# A nanobody against the Mesonia ribonuclease P protein

## The starting design and its site

The starting design was a nanobody (VHH) that sat across helix, strand and loop residues of the ribonuclease P protein component from Mesonia.

Target: MKKTLGKDQRLKSKTAIKALFENGETQKKFPLRMVYKPAFKKDQEAPKIMVSVPKRNFKLAVDRNRIKRQIREAYRLQKDQVKLHKNYNILFIFLGNRKQTSTTISKAMQQLLIEFNKKV

Starting nanobody: QVQLVESGGGLVQTGDSLRLSCAASGRGVSRLFMGWFRQAPGKERELVAAITPDDEDKYYADFAKGRFTISRDNAKNMLYLRMSSLKPEDTAVYYCAANPLNAIHSPGKLKIYWGQGTQVTVSS

The two are predicted to dock like this:
Amino acid sequence: MKKTLGKDQRLKSKTAIKALFENGETQKKFPLRMVYKPAFKKDQEAPKIMVSVPKRNFKLAVDRNRIKRQIREAYRLQKDQVKLHKNYNILFIFLGNRKQTSTTISKAMQQLLIEFNKKV
Amino acid sequence: QVQLVESGGGLVQTGDSLRLSCAASGRGVSRLFMGWFRQAPGKERELVAAITPDDEDKYYADFAKGRFTISRDNAKNMLYLRMSSLKPEDTAVYYCAANPLNAIHSPGKLKIYWGQGTQVTVSS
Repeated sequence: MKKTLGKDQRLKSKTAIKALFENGETQKKFPLRMVYKPAFKKDQEAPKIMVSVPKRNFKLAVDRNRIKRQIREAYRLQKDQVKLHKNYNILFIFLGNRKQTSTTISKAMQQLLIEFNKKV
Repeated sequence: QVQLVESGGGLVQTGDSLRLSCAASGRGVSRLFMGWFRQAPGKERELVAAITPDDEDKYYADFAKGRFTISRDNAKNMLYLRMSSLKPEDTAVYYCAANPLNAIHSPGKLKIYWGQGTQVTVSS
């Protein structure tokens, strides 16, 4: 099982930003929000993801980047444990106003991916 | 509830500059993921520019790169689009749009707020 998150699985910022203004689906499991929309291109081998940590909750870039890494790591380790539909673009947004443990983020990620798989 | 009111549109000549403004009011306006869309007659609405809540990312459509600048003044709850080197092809109704991402316990579809739009007409 491949547990990497290569650039073919990273969502380009243009596509992630557009997903916020389309009729996409959203689910929440604190401290994460998941926004997803069917991908237009049919050449995807896996879902493409982007991670956002709102600056208004964390003024220091180092803190935002640490949280982004925690979210990406949780996704990287769990994406192949569930059968994810390949033709989706996914945006994860951090909702917390304070740092969270990797365990807390991983639990939220697990619940989001399971629920995503049920709906798609 | 978020309300968006655009202003600054008008009739200008090719090569002119124009600044559009969007006043945001309501609960949570400082946390908005915001953007500008445009719709020309007979065309679908298209994203022009957007700014993420963390201010780390700005998006510009290919036709806007190098000519348009999106900016935000959080103290005044204002979103701006500065347009320069305007072309007749830029003629459209321009819309302010926002997504208040802080609804912690609201699963479902995204809620997008739209302004009424402001007309920009660029003559030859």

Numbering is sequential along each chain and follows no antibody scheme. Nanobody Phe33, Phe37, Tyr59, Ala97, Leu110 and Ile112 surrounded a hydrophobic helix face formed by target Ile17, Leu20 and Phe21. Asp54 and Glu56 of CDR2 met a basic patch at target Arg64 and Lys68, while the CDR3 backbone hydrogen-bonded to target Gly24, Thr26 and Arg33.

Every structure and outcome here is a computed prediction, and none was measured in an experiment. Each variant carried mutations in the nanobody and was compared with the template, meaning the best design up to that point.

## The helix face and surrounding loops

With p.Ser30Trp + p.Phe33Tyr, predicted affinity was essentially unchanged, and the template was kept. In CDR1, Trp30 lay against target Arg56, which serine had only grazed. Tyr33 kept target Leu20 but traded Ile17 for Phe21. Further contacts formed along the target helix without a net benefit.

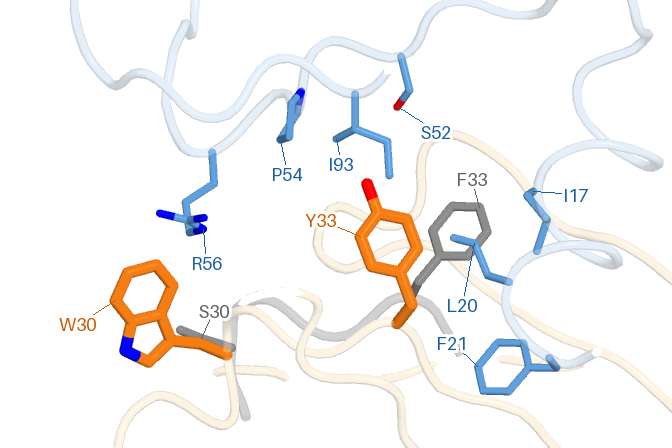
Mutations p.Ser30Trp + p.Phe33Tyr near target Leu20, Phe21 and Arg56, with old side chains gray, new ones orange and target residues blue. Dashes in these pictures mark polar contacts in a single prediction; the description keeps to bonds found in a majority of the models.

The variant p.Gly35Trp + p.Gly108Arg was predicted to weaken binding. Gly35 of CDR1 had brushed target Phe21, and Gly108 of CDR3 had bonded backbone to backbone with target Thr26. No reliable pose emerged, so crowding by either larger side chain was only an inference.

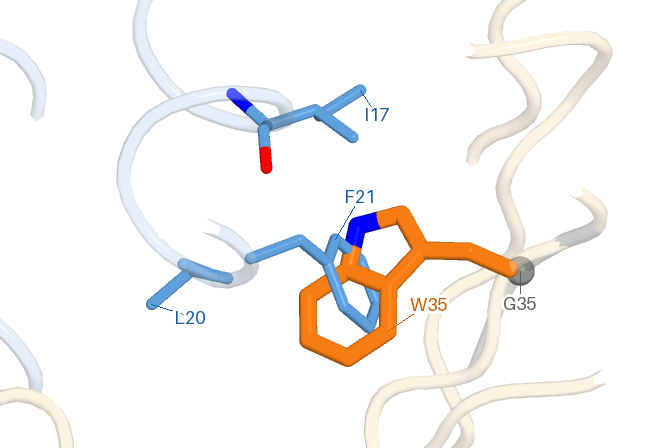
Mutation p.Gly35Trp, overlaid on the template pose, with target Ile17, Leu20 and Phe21.

Predicted affinity was lower for p.Asp54Leu + p.Leu101Trp. Nanobody Asp54 had touched target Lys55 and formed a salt bridge with Lys68, which leucine cannot make. In CDR3, Leu101 had rested on target Ile93, where tryptophan may have been too large. The variant's placement was uncertain.

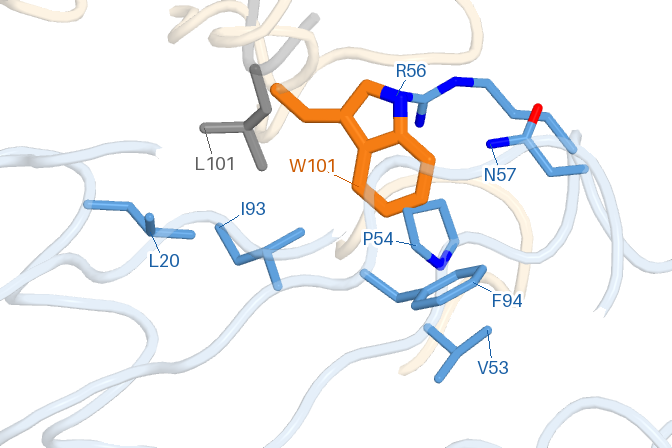
Mutation p.Leu101Trp, overlaid on the template pose, with target Leu20, Pro54 and Ile93.

The pair p.Pro53Lys + p.Asp57Glu gave a predicted loss. In CDR2, Pro53 had leaned on target Pro54, and Asp57 had just reached target Ser13 and Met50. Replacing a rigid proline with a positive charge near a basic loop could have been unfavorable, but there was no dependable structure to confirm this.

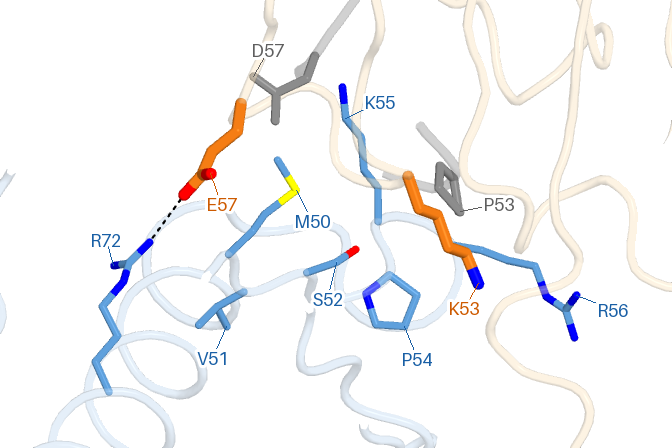
Mutations p.Pro53Lys + p.Asp57Glu beside target Met50, Pro54 and Lys55.

Combining p.Asp55Gly + p.Lys109Ser was predicted to impair binding. Asp55 of CDR2 had skimmed target Lys55, and Lys109 of CDR3 had made a salt bridge with target Glu25. Both mutations removed a complementary charge, a plausible cost, although the new contacts could not be established.

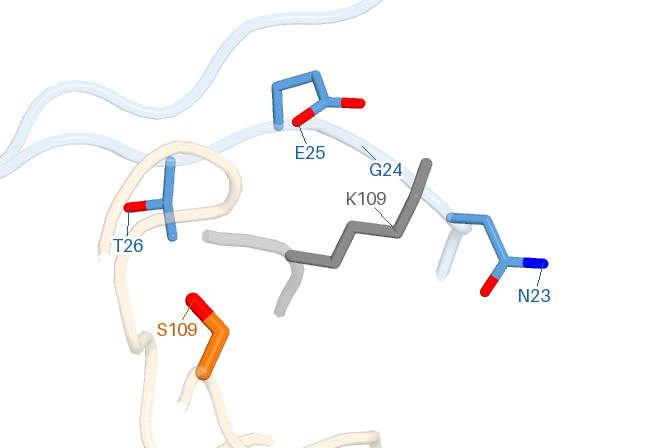
Mutation p.Lys109Ser, overlaid on the template pose, with target Glu25 and Thr26.

For p.Phe33Tyr + p.Ala97Trp, predicted affinity was lower. Nanobody Phe33 had covered target Ile17 and Leu20, and Ala97 of CDR3 had abutted target Phe21. The pose was unresolved. Because Tyr33 had been tolerated alongside Trp30, the bulk of Trp97 was the likelier cause.

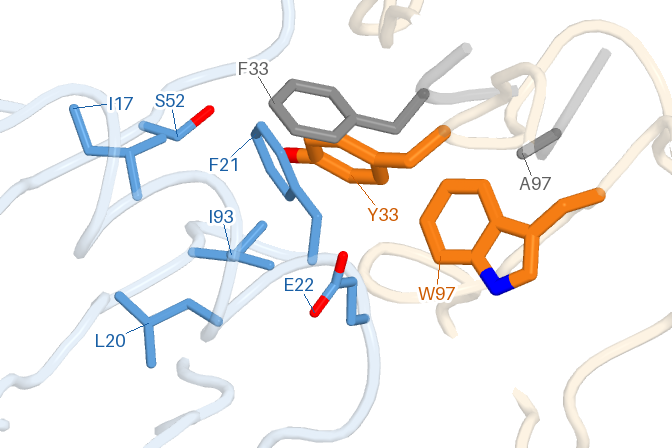
Mutations p.Phe33Tyr + p.Ala97Trp near target Ile17, Leu20 and Phe21.

## Between the helix and the strands

The variant p.Thr52Met + p.Pro107Thr was predicted to strengthen binding greatly and became the template. Thr52 of CDR2 had touched target Ile17, whereas Met52 reached target Met50 and Leu91 on the strands. In CDR3, Thr107 lost proline's faint contact with target Thr26. A long, flexible, nonpolar side chain settling on a hydrophobic surface was the probable explanation, though neither mutation was tested alone.

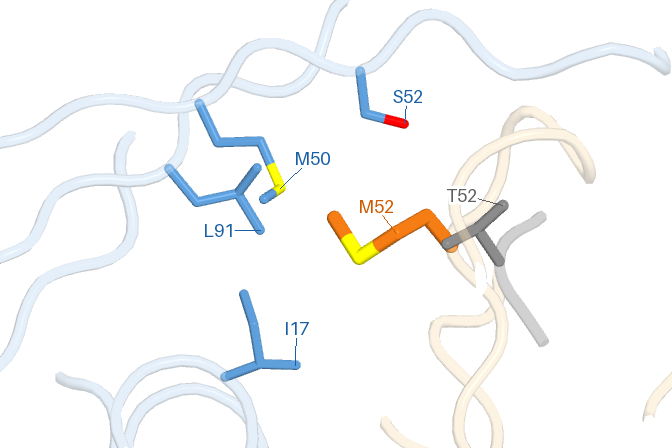
Mutation p.Thr52Met with target Ile17, Met50 and Leu91.

A large predicted gain came with p.Ala50Ile + p.Thr107Pro, and both were carried forward. Ala50 of CDR2 had made no lasting contact, but Ile50 met target Ile17 and Phe21, apparently filling a hydrophobic gap. The restored Pro107 only grazed target Thr26. Elsewhere, nanobody Asp57 settled against target Met50, and nanobody Lys109 drew near the like charge of target Lys37.

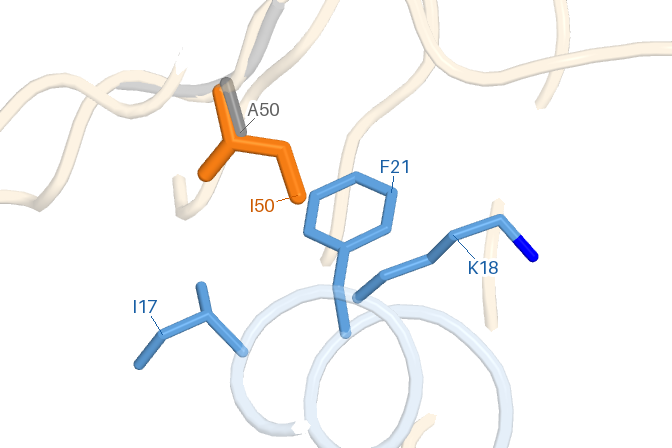
Mutation p.Ala50Ile with target Ile17, Lys18 and Phe21.

Predicted affinity was much lower with p.Met52Ser + p.Asn99Gly. Serine was presumably too short and polar to replace methionine against target Met50 and Leu91. Glycine in CDR3 also lacked the Asn99 side chain that had hydrogen-bonded to the backbone of target Phe21. The complex could not be modelled with confidence.

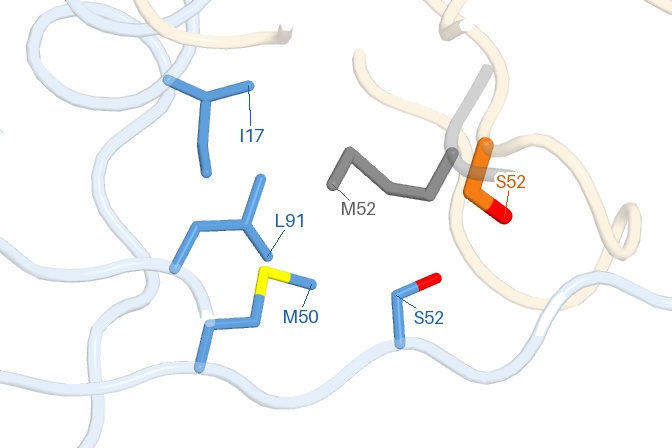
Mutation p.Met52Ser, overlaid on the template pose, with target Met50 and Leu91.

The pair p.Phe33Ser + p.Gly108Ser was predicted to diminish binding sharply. In this template, nanobody Phe33 spanned target Phe21 and Leu91, and nanobody Gly108 kept its backbone bond to target Thr26. Losing the aromatic ring may have hollowed out the hydrophobic center, but no trustworthy pose was obtained.

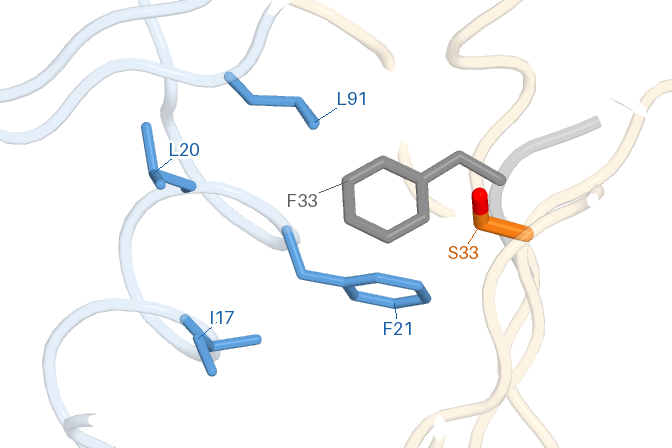
Mutation p.Phe33Ser near target Phe21 and Leu91.

With p.Phe33Asp + p.Leu101Gly, the predicted loss was large. A charge replaced the ring facing target Phe21 and Leu91, and CDR3 lost the leucine that had lain against target Arg33 and Ile93. Either could have disrupted nonpolar packing, and the binding geometry remained undetermined.

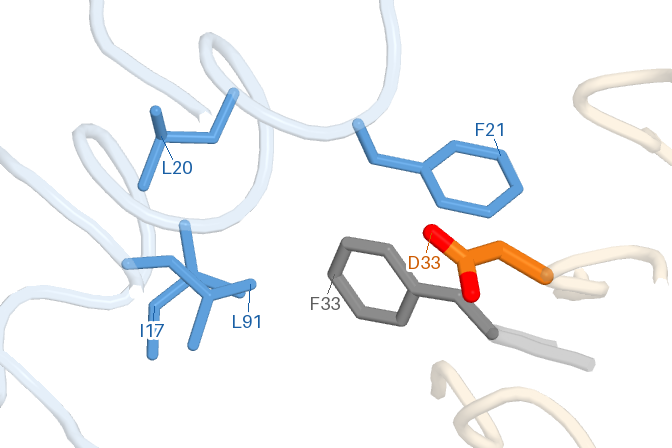
Mutation p.Phe33Asp among target Ile17, Leu20, Phe21 and Leu91.

## The flanking loops and the helix

The variant p.Asp54Met + p.Lys109His was predicted to impair binding severely. Nanobody Met54 touched target Pro54 and Leu95 and bonded to the Lys55 backbone, but aspartate's salt bridge to target Lys68 and backbone hydrogen bond to Ser52 disappeared. Nanobody His109 no longer held target Glu25. Nanobody Arg31 and Pro53 also lost their packing against target Pro54, and Arg31 against target Leu95, suggesting that methionine had displaced its neighbors.

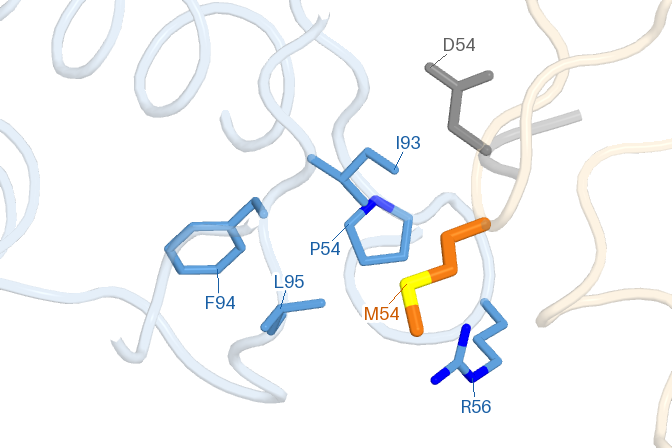
Mutation p.Asp54Met near target Pro54 and Leu95, with the old binder overlaid on the new pose.

Predicted affinity was far lower for p.Arg31Lys + p.Ile50Ala. Arg31 of CDR1 had lain along target Pro54 and Leu95 and hydrogen-bonded to the Leu95 backbone. Lysine, despite its equal charge, only brushed target Arg56 and Leu95. Nanobody Ala50 kept target Ile17 but fell short of Phe21, and contacts elsewhere with target Lys18, Met50 and Ser52 were lost. Both mutations may have contributed.

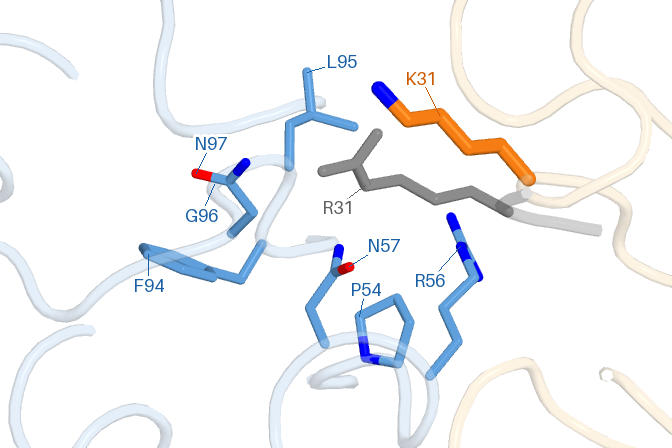
Mutation p.Arg31Lys beside target Pro54, Arg56 and Leu95.

Together, p.Tyr59Phe + p.Pro107Ser were predicted to improve binding, and this variant became the template. Phe59 of CDR2 retained tyrosine's contacts with target Lys14, Ile17 and Met50 and added Lys12. Nanobody Ser107 made only glancing contacts, but its neighbor Ser106 gained a backbone bond with target Lys28, and nanobody Arg31 gained a hydrogen bond to target Asn97. Dropping the hydroxyl may have eased packing, or removing proline may have let CDR3 follow the strand more closely.

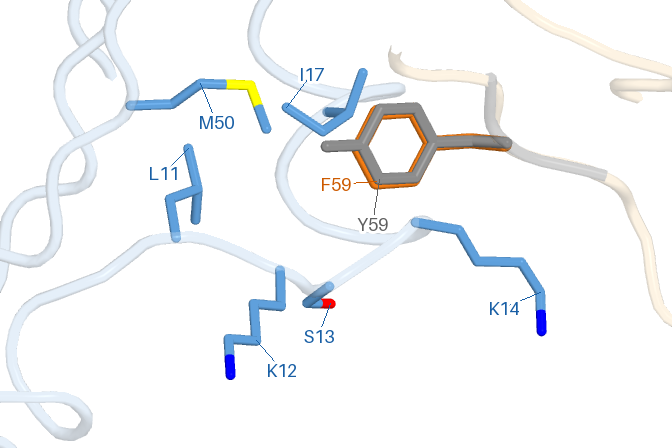
Mutation p.Tyr59Phe with target Lys12, Lys14, Ile17 and Met50.

The combination p.Glu56Trp + p.Phe59Asp brought a large predicted loss. It removed the CDR2 carboxylate that had paired with target Arg64 and Lys68, and put a charge where a ring had covered target Ile17 and Met50. Both sites probably received unsuitable chemistry, although the variant could not be reliably placed.

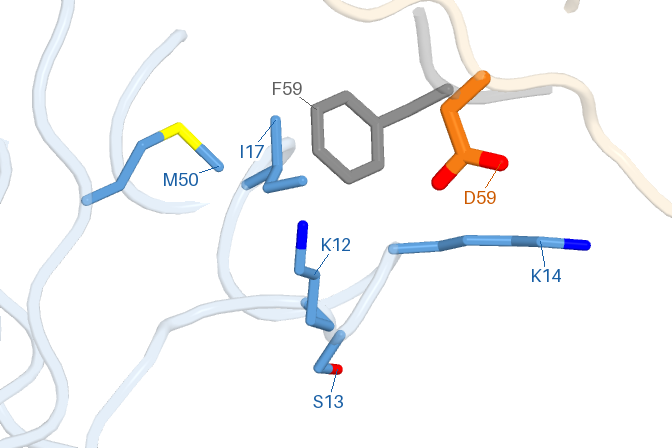
Mutation p.Phe59Asp near target Lys14, Ile17 and Met50.

The variant p.Phe33Leu + p.Gly108Ser was predicted to weaken binding. Nanobody Leu33 held target Phe21 but lost Leu91, while nanobody Ser108 preserved the backbone bond to target Thr26. In CDR1, Ser30 picked up target Arg56, and Arg31 lost its bond to target Asn97. The loss was milder than with Ser33 and Ser108 on an earlier template, suggesting that leucine partly stood in for the ring.

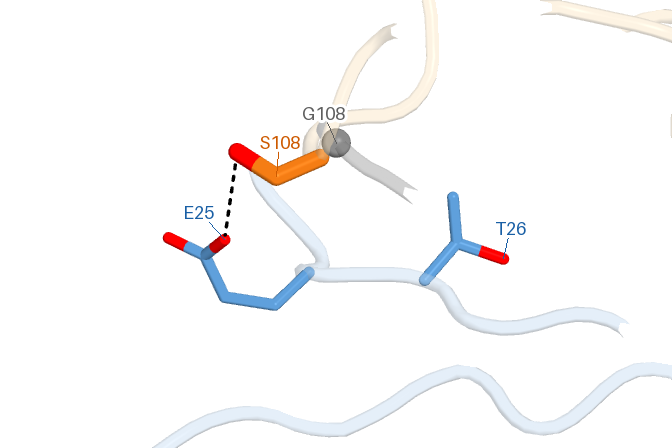
Mutation p.Gly108Ser beside target Glu25 and Thr26.

## The whole interface

The best design was p.Ala50Ile + p.Thr52Met + p.Tyr59Phe + p.Pro107Ser relative to the start. Its predicted affinity was much higher, and its interface was modelled with confidence.

Final nanobody: QVQLVESGGGLVQTGDSLRLSCAASGRGVSRLFMGWFRQAPGKERELVAIIMPDDEDKFYADFAKGRFTISRDNAKNMLYLRMSSLKPEDTAVYYCAANPLNAIHSSGKLKIYWGQGTQVTVSS

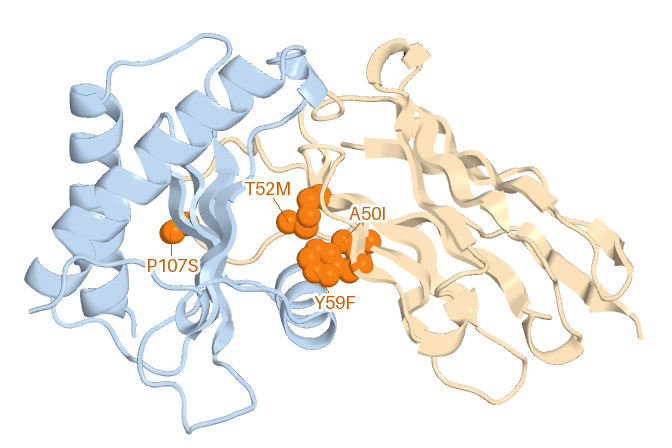
The final complex, with the target pale blue, the nanobody pale orange and side chains that differ from the start as orange spheres.

The predictions favored a hydrophobic center over target Ile17, Phe21, Met50 and Leu91. On the nanobody, this meant aromatic rings at 33 and 59, a branched aliphatic side chain at 50 and a long nonpolar one at 52. Around that center, they favored Arg31 against the target's Leu95 loop, acids at 54 and 56 facing its basic patch, and a CDR3 that kept Leu101, Lys109 and its backbone bonds to target Gly24, Thor26 and Lys28.

Because mutations came in pairs, these preferences remained inferences. The predictions argued against tryptophan at the small nanobody positions 35 and 97, small polar or charged residues in the hydrophobic center, and trading salt bridges for nonpolar bulk.